# Side-chain recognition between an antibody Fv and a transcription elongation factor 1 homolog

The target, transcription elongation factor 1 homolog from flowering plants (Mesangiospermae): MSKLLVQPKLDTTFPCPFCNHRDSVDCFIDLKHNCAQVVCFIWQENFSTKAHPLTEPVDVYAEWIDACVAVNNQLDDDAV

The starting antibody Fv: VH: EVQLVQSGAEVKKPGESLRISCKGSGYTNYMQTLEWVRQMPGKGLEWMGDIVPEFDSSTYSPSFQGHVTISADKSISTAYLQWSSLKASDTAMYYCARTIIIRGELIEYWGQGTLVTVSS VL: DIVMTQTPLSLPVTPGEPASISCKSSQSLYDSYYGRNYLTWYLQKPGQSPQLLIYWASNRASGVPDRFSGSGSGTDFTLKISRVEAEDVGVYYCQNDLADVPTFGQGTKLEIK

Predicted complex (target, then binder):
């Protein structure tokens, strides 16, 4: 009972930023609800964001990496 | 291990309100659509609506729009189905279900069902 | 809403024989962007919650025996059981999983005769 889920056959193997496994990150895009998520199924770390019809799995993953970097950089006024 | 545990059976009168619940446990960190399905006594399955709890985004079948409310409390991994005014025709079994995709494989979990009886 | 029509509605079978259930949709369930038919099959055994059998028309769910197979595309889909066993008794449902409202078929009750 899932609405259109985007899972690229060859791009399901994103590396998890929290572990050394290359084949541990899944991406889900739900265009009915305009949302997306990437999940490490080993560590259960995840990131959720809004999605549009043009959103691709790599875009969601890149947002996750950027969010991880931004957390590491929260020690000064130049938050990014 | 993901499990969906629903609240217990209910006996109500027409016009009363009711909220039933579906609590997830185990591997629940996936943003997944949680769905509600009705089965009237001796009848088939009817999709009622769904919710993505992370974004509080719900959709409804036109048959149930305005009659039920689907909501969730992500902090306790629980979804709800609510009536503000029950009808006798709401007598049915109600299931919650949840779908996840792991490495291109679709996996689906179902709650045990909640029997709701509405009678004078 | 997409109307899902199952045939037959009642299916008595002899154990060990094959069974076949048809599901027809009022609109195509094929999505050309993803290259999939969004048709799902369920089994509800007596007294149990429904369970997933087949997703995307032909993919067996985890733990489903290989005697179950799904086929078809567009508007015409088929569930086959190569050799029916006693544990296969119950009601089979197809579901459109493409539209915003994922409607079910009426169900097919499979019984041992």
């Amino acid at each position: 009972m899932s609405k259109l889920l985007v899972q690229p056959k060859l791009d399901t193997t994103f590396p998890c930023p929290f572990c050394n496994h290359r084949d541990s990150v899944d991406c889900f895009i739900d265009l009915k609800h305009n949302c997306a998520q990437v999940v490490c199924f080993i560590w259960q770390e995840n990131f959720s964001t809004k999605a549009h019809p043009l959103t691709e799995p790599v875009d969601v993953y890149a947002e996750w990496i950027d969010a991880c970097v931004a957390v590491n950089n929260q020690l000064d006024d130049d938050a990014v | 291990e993901v499990q969906l545990v629903q609240s217990g059976a209910e006996v109500k009168k027409p016009g009363e309100s009711l909220r039933i619940s579906c609590k997830g446990s185990g591997y629940t960190n996936y943003m997944q659509t949680l769905e509600w399905v009705r089965q009237m006594p001796g009848k088939g399955l009817e999709w009622m609506g769904d919710i993505v709890p992370e974004f509080d985004s719900s959709t409804y079948s036109p048959s149930f729009q305005g009659h039920v409310t689907i909501s969730a409390d992500k902090s306790i991994s629980t979804a709800y189905l609510q009536w503000s005014s029950l009808k006798a025709s709401d007598t049915a079994m109600y299931y919650c279900a949840r779908t996840i995709i792991i490495r291109g494989e679709l996996i689906e979990y179902w709650g045990q069902g909640t029997l709701v009886t509405v009678s004078s | 809403d997409i109307v899902m029509t199952q045939t037959p509605l009642s299916l008595p079978v002899t154990p060990g024989e094959p069974a076949s259930i048809s599901c027809k949709s009022s609109q195509s369930l094929y999505d050309s962007y993803y290259g999939r038919n969004y048709l799902t099959w369920y089994l509800q055994k007596p007294g149990q919650s429904p369970q997933l059998l087949i997703y995307w028309a032909s993919n067996r769910a985890s733990g489903v025996p290989d005697r179950f197979s799904g086929s078809g595309s567009g508007t015409d889909f088929t569930l086959k059981i190569s050799r029916v066993e006693a544990e296969d008794v119950g009601v089979y449902y197809c579901q459109n999983d493409l539209a915003d409202v994922p409607t079910f078929g009426q169900g097919t009750k499979l019984e041992i005769k």

The site comprised the target's N-terminal segment and a face of strands and loops. In the starting design, VH lay across the strands near Phe28, Cys35 and Gln37 and reached the loop bearing Lys32 and His33, while Met1 sat between VH and VL. Antibody residues are prefixed VH or VL and numbered sequentially along each chain; unprefixed residues belong to the target.

All structures were computed and all binding outcomes inferred from them, with nothing measured. Each substitution was made in the current lead, initially the starting design, and compared with it.

Trial 1. For VL D97E, binding was predicted to hold about level. VL Asp97, in CDR-L3, had packed against Met1, and the longer glutamate did the same, although VL Tyr42 lost its packing there. Keeping both the charge and the contact apparently made the exchange tolerable. The current lead was unchanged.

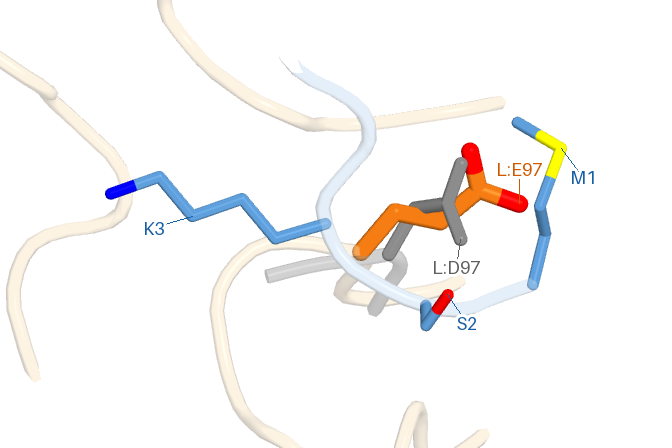
VL D97E beside target Met1, Ser2 and Lys3, with the old side chain gray, the new one orange and target residues blue. These views use one predicted model apiece and draw its polar contacts as dashes; the description keeps to bonds found in a majority of the models.

Trial 2. The VH Q32E variant was predicted to enhance affinity. Neither glutamine nor glutamate at this CDR-H1 position touched the target consistently, so direct contacts did not explain the gain. The added negative charge may have acted indirectly, perhaps on the loop's conformation. This variant became the current lead.

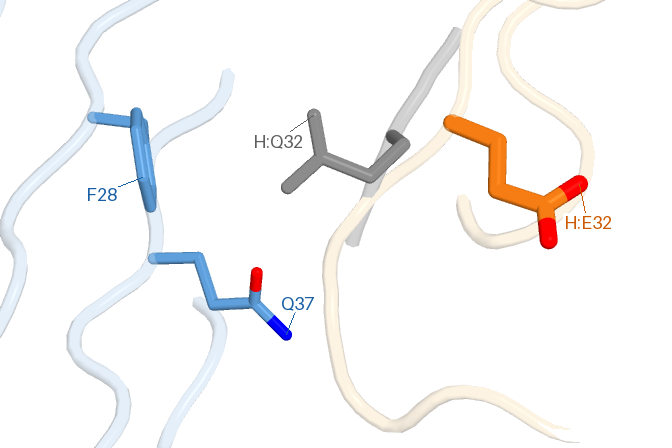
VH Q32E with target Phe28 and Gln37.

Trial 3. VH Y30L was favorable in the prediction. In CDR-H1, VH Tyr30 had hydrogen-bonded to Asp26 and packed against Asp26, Phe28 and Val39; leucine kept only the Phe28 contact. Elsewhere, VH Met31 gained packing on Phe28, VH Val52 met Cys35, and VL Tyr33 bonded to the Leu10 backbone, while VH Ser57 lost its hydrogen bonds to His33 and VH Ile101 left Phe28. A smaller hydrophobic side chain may have let its neighbors settle more closely. The substitution joined VH Q32E in the current lead.

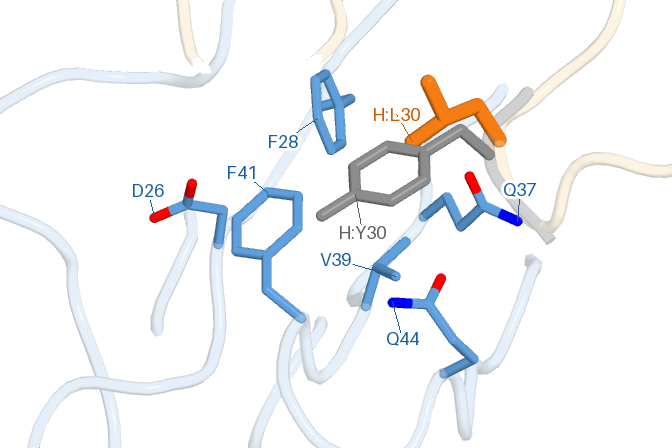
VH Y30L with target Asp26, Phe28, Val39 and neighboring residues.

Trial 4. VL D97L drew a computed verdict of heavy loss. In the current lead, VL Asp97 formed a salt bridge with Lys3 and a hydrogen bond to the Met1 backbone. Leucine only grazed Met1 through Lys3, the pose shifted, and the salt bridge from VH Glu108 to Lys3 also disappeared. An uncharged side chain seemed a poor partner for the lysine's ammonium group, and it was not retained.

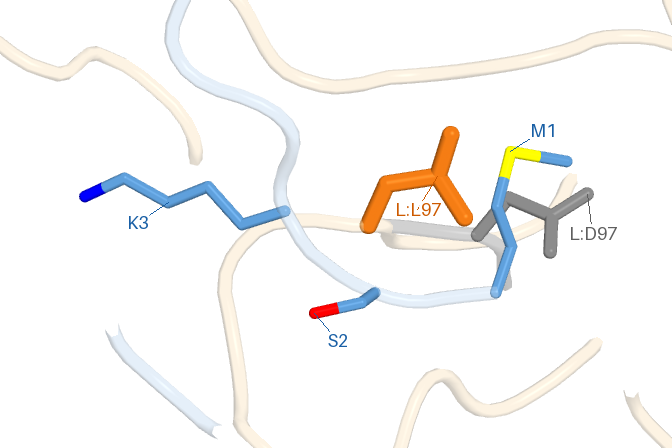
VL D97L with target Met1, Ser2 and Lys3.

Trial 5. With VL A99N, predicted binding diminished. VL Ala99, in CDR-L3, had brushed Met1, whereas asparagine made no lasting target contact. VL Pro102 gained packing on Met1 and VH Ser57 recovered its bonds to His33, without offsetting the loss. The larger residue may have disturbed the loop, though the contacts gave little explanation. Alanine stayed.

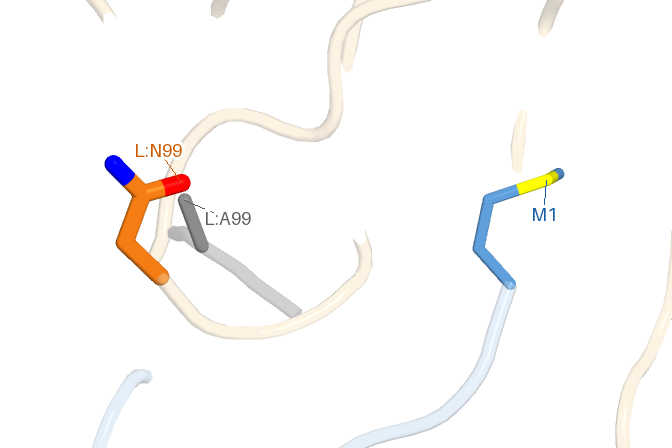
VL A99N near target Met1.

Trial 6. For VL A99I, modelled binding worsened sharply. Isoleucine likewise gave up alanine's faint contact with Met1 and formed no stable replacement. Since polar and hydrophobic replacements both fared worse, size was a plausible common cause, with β-branching perhaps adding strain. The current lead stood.

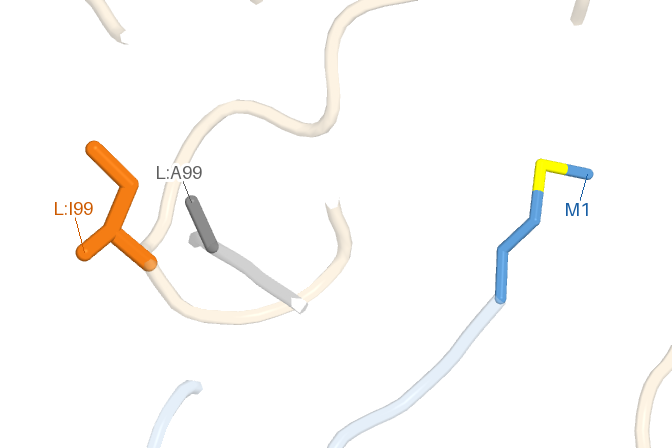
VL A99I near target Met1.

Trial 7. The VL N96Q variant was predicted to reduce affinity greatly. Neither amide at this CDR-L3 position engaged the target steadily. Nevertheless, VH Leu106 and VH Glu108 lost Lys3, and VH Ile101 lost Gln7 while returning to Phe28. The extra methylene may have altered the loop arrangement that supported these contacts. Asparagine was kept.

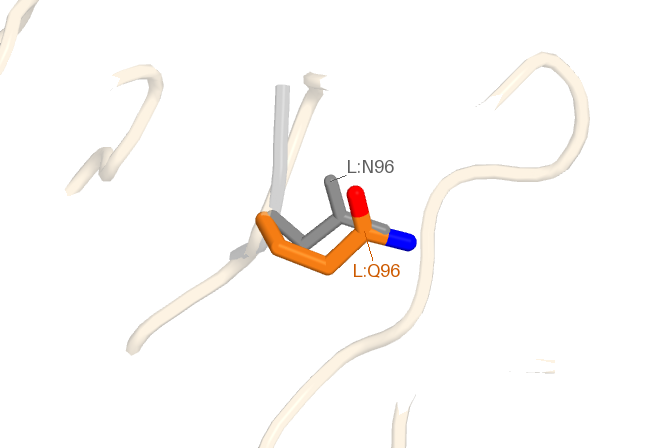
VL N96Q, with the old binder laid onto the new pose and no target residue close enough to be drawn.

Trial 8. VL Q95Y was computed to be strongly unfavorable. VL Gln95, at the base of CDR-L3, had only skimmed Lys3; tyrosine packed on Met1 and hydrogen-bonded to its backbone. However, VL Tyr33 lost its hold on Leu10, and VH Ile101 lost Gln7. The bulky ring appeared to gain local contacts at the expense of the rest of the N-terminal segment, and it was not carried forward.

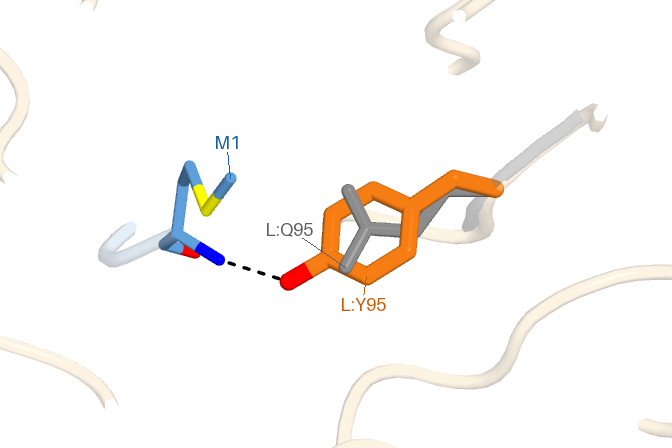
VL Q95Y beside target Met1, with the old binder laid onto the new pose.

Trial 9. The predicted verdict on VL Y34Q was a large loss. VL Tyr34, in CDR-L1, had packed against Leu4, Gln7 and Leu10 and hydrogen-bonded to the backbone of Gln7 and Pro8. Glutamine kept the Gln7 backbone bond but packed on Leu5 instead, and neighboring VL Tyr33 and VL Arg36 lost bonds to the target. Hydrogen bonding alone seemed unable to replace the ring's broad surface. Tyrosine remained.

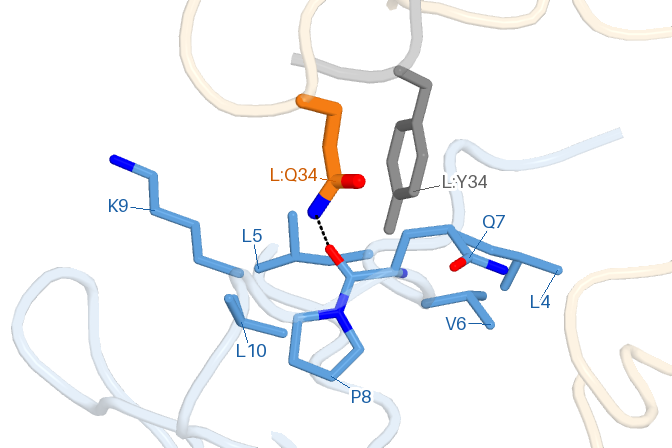
VL Y34Q with the target segment from Leu4 to Leu10.

Trial 10. With VL Y38R, predicted binding was greatly diminished. VL Tyr38, also in CDR-L1, had packed against Lys3, Leu4 and Gln7 and hydrogen-bonded to Gln7. Arginine made only glancing contact with Lys3 and Leu5, and VL Tyr33 lost contacts with Lys9 and Leu10. Removing the ring and placing a positive charge near Lys3 may both have contributed. The current lead was retained.

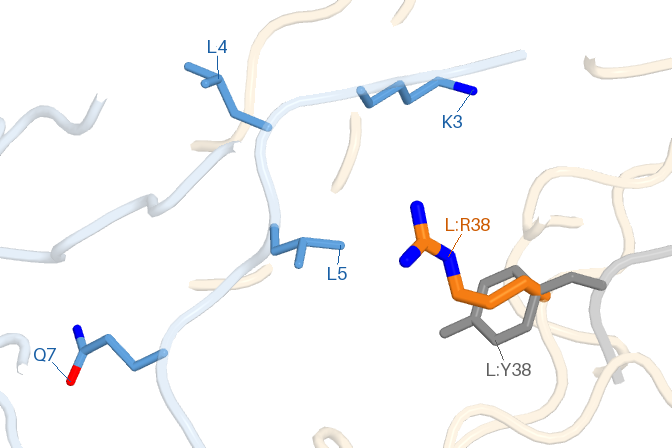
VL Y38R with target Lys3, Leu4, Leu5 and Gln7.

Trial 11. For VL D97E, now made in a lead carrying VH Q32E+Y30L, binding was predicted to worsen greatly. Glutamate bonded to the Met1 backbone and packed on Met1, but lost aspartate's packing and salt bridge with Lys3. In trial 1, aspartate had had no such bridge to lose. Once that pairing existed, side-chain length apparently mattered as well as charge. Aspartate was kept.

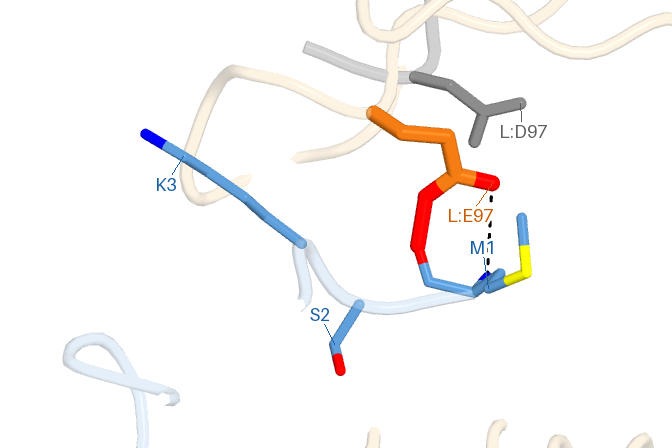
VL D97E with target Met1, Ser2 and Lys3.

Trial 12. The VL R36I variant was predicted to reduce affinity severely. VL Arg36, in CDR-L1, had hydrogen-bonded to Gln7, whereas the shorter, nonpolar isoleucine had no persistent target contact. VH Ile101 also exchanged Val6 and Gln7 for Leu4. The long hydrogen-bond donor probably helped hold the target's N-terminal helix in place, and it stayed in the current lead.

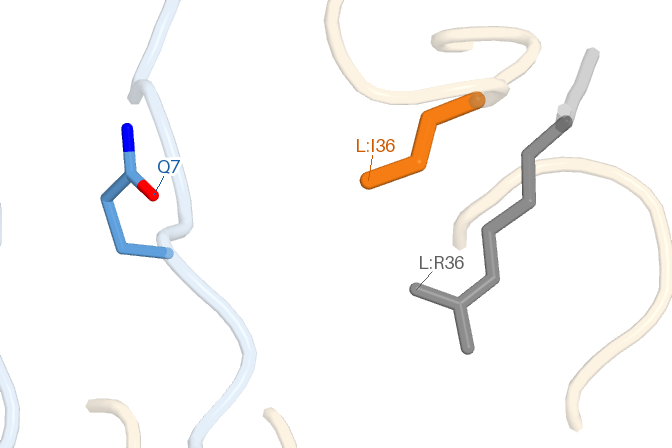
VL R36I near target Gln7.

Trial 13. VH M31Y was strongly unfavorable in the prediction. VH Met31, in CDR-H1, had packed against Phe28, Cys35, Ala36 and Gln37. Tyrosine preserved the backbone bond to Gln37, reached Leu4 and hydrogen-bonded to Asp30, but left Cys35 and Ala36. The pose shifted, and CDR-H3 lost packing on Lys3 and Gln7. Flexible methionine seemed to fit the strand surface better than a rigid ring, and it was retained.

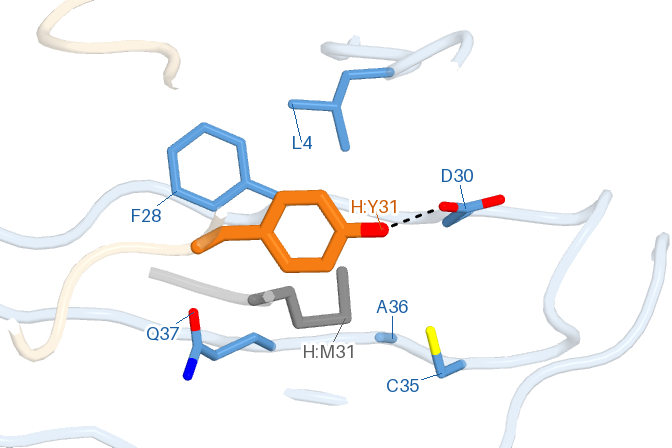
VH M31Y with target Leu4, Phe28, Asp30 and Cys35 through Gln37.

Trial 14. VL Y34R returned a computed verdict of steep loss. Arginine packed only on Leu5, giving up all of tyrosine's contacts with Leu4, Gln7, Pro8 and Leu10. VL Tyr33 again lost its bond to Leu10. Together with trial 9, this suggested that flexible polar side chains, charged or not, could not stand in for the aromatic ring. The current lead did not change.

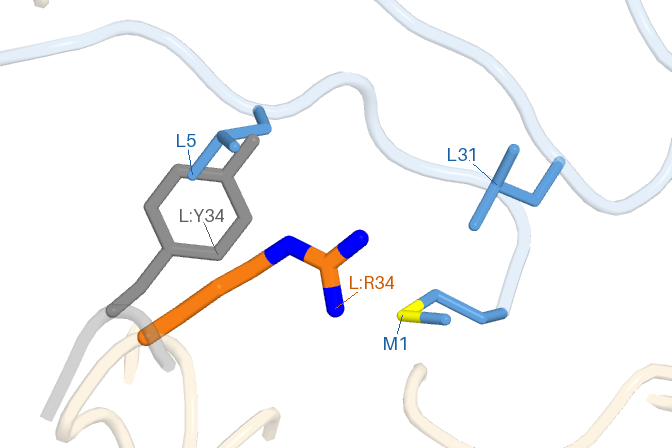
VL Y34R with target Met1, Leu5 and Leu31, the old binder laid onto the new pose.

Trial 15. With VH N29P, predicted binding was enhanced. VH Asn29, in CDR-H1, had packed on Gln44 and hydrogen-bonded to it. Proline lost that bond but kept the packing, added Val39 and formed a backbone hydrogen bond to Gln37. VH Leu30 gained Phe41, although VH Met31 lost Phe28 and Ala36. Proline's ring may have supplied a compact nonpolar surface while fixing the loop in a suitable shape. This variant became the current lead.

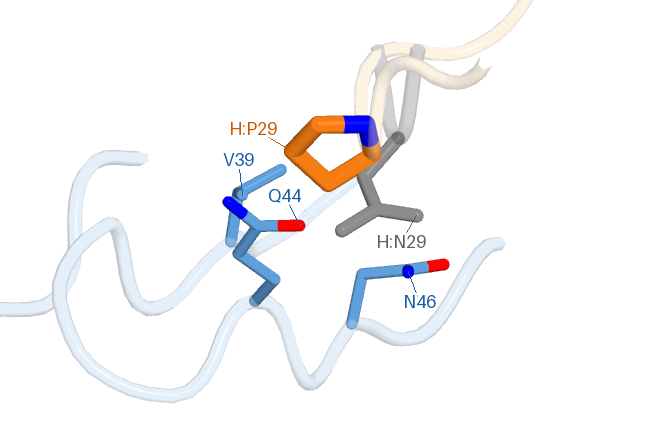
VH N29P with target Val39, Gln44 and Asn46.

The best design overall carried VH N29P+Y30L+Q32E, with VL unchanged. Its interface was modelled with confidence, and it was predicted to bind far better than the starting design.

The final sequence: VH: EVQLVQSGAEVKKPGESLRISCKGSGYTPLMETLEWVRQMPGKGLEWMGDIVPEFDSSTYSPSFQGHVTISADKSISTAYLQWSSLKASDTAMYYCARTIIIRGELIEYWGQGTLVTVSS VL: DIVMTQTPLSLPVTPGEPASISCKSSQSLYDSYYGRNYLTWYLQKPGQSPQLLIYWASNRASGVPDRFSGSGSGTDFTLKISRVEAEDVGVYYCQNDLADVPTFGQGTKLEIK

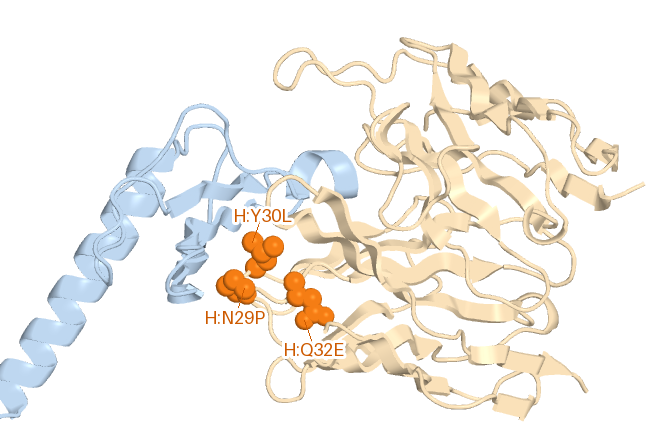
The whole final complex, with the target pale blue, the binder pale orange and side chains differing from the start shown as orange spheres.

On the target's strands, the predictions favored compact or flexible nonpolar side chains: VH Pro29 against Val39 and Gln44, VH Leu30 against Phe28 and Phe41, and VH Met31 against Cys35 and Gln37. Glutamate was preferred at VH 32, without a direct contact to explain it. CDR-H2 completed this side of the interface, with VH Asp50 pairing with Lys32 and VH Val52 and VH Phe55 packing around Cys35, although these positions were never varied.

At the target's N-terminal segment, the predictions favored acidic partners for Lys3, namely VH Glu108 and specifically aspartate at VL 97. They also favored tyrosines at VL 34 and VL 38 against Leu4 and Gln7, and arginine at VL 36 bonding to Gln7. They argued against replacing those tyrosines with flexible polar residues, placing tyrosine at VH 30 or VH 31, or enlarging VL Gln95, VL Asn96 or VL Ala99. New local contacts did not compensate when the hold on Lys3 through Leu10 loosened.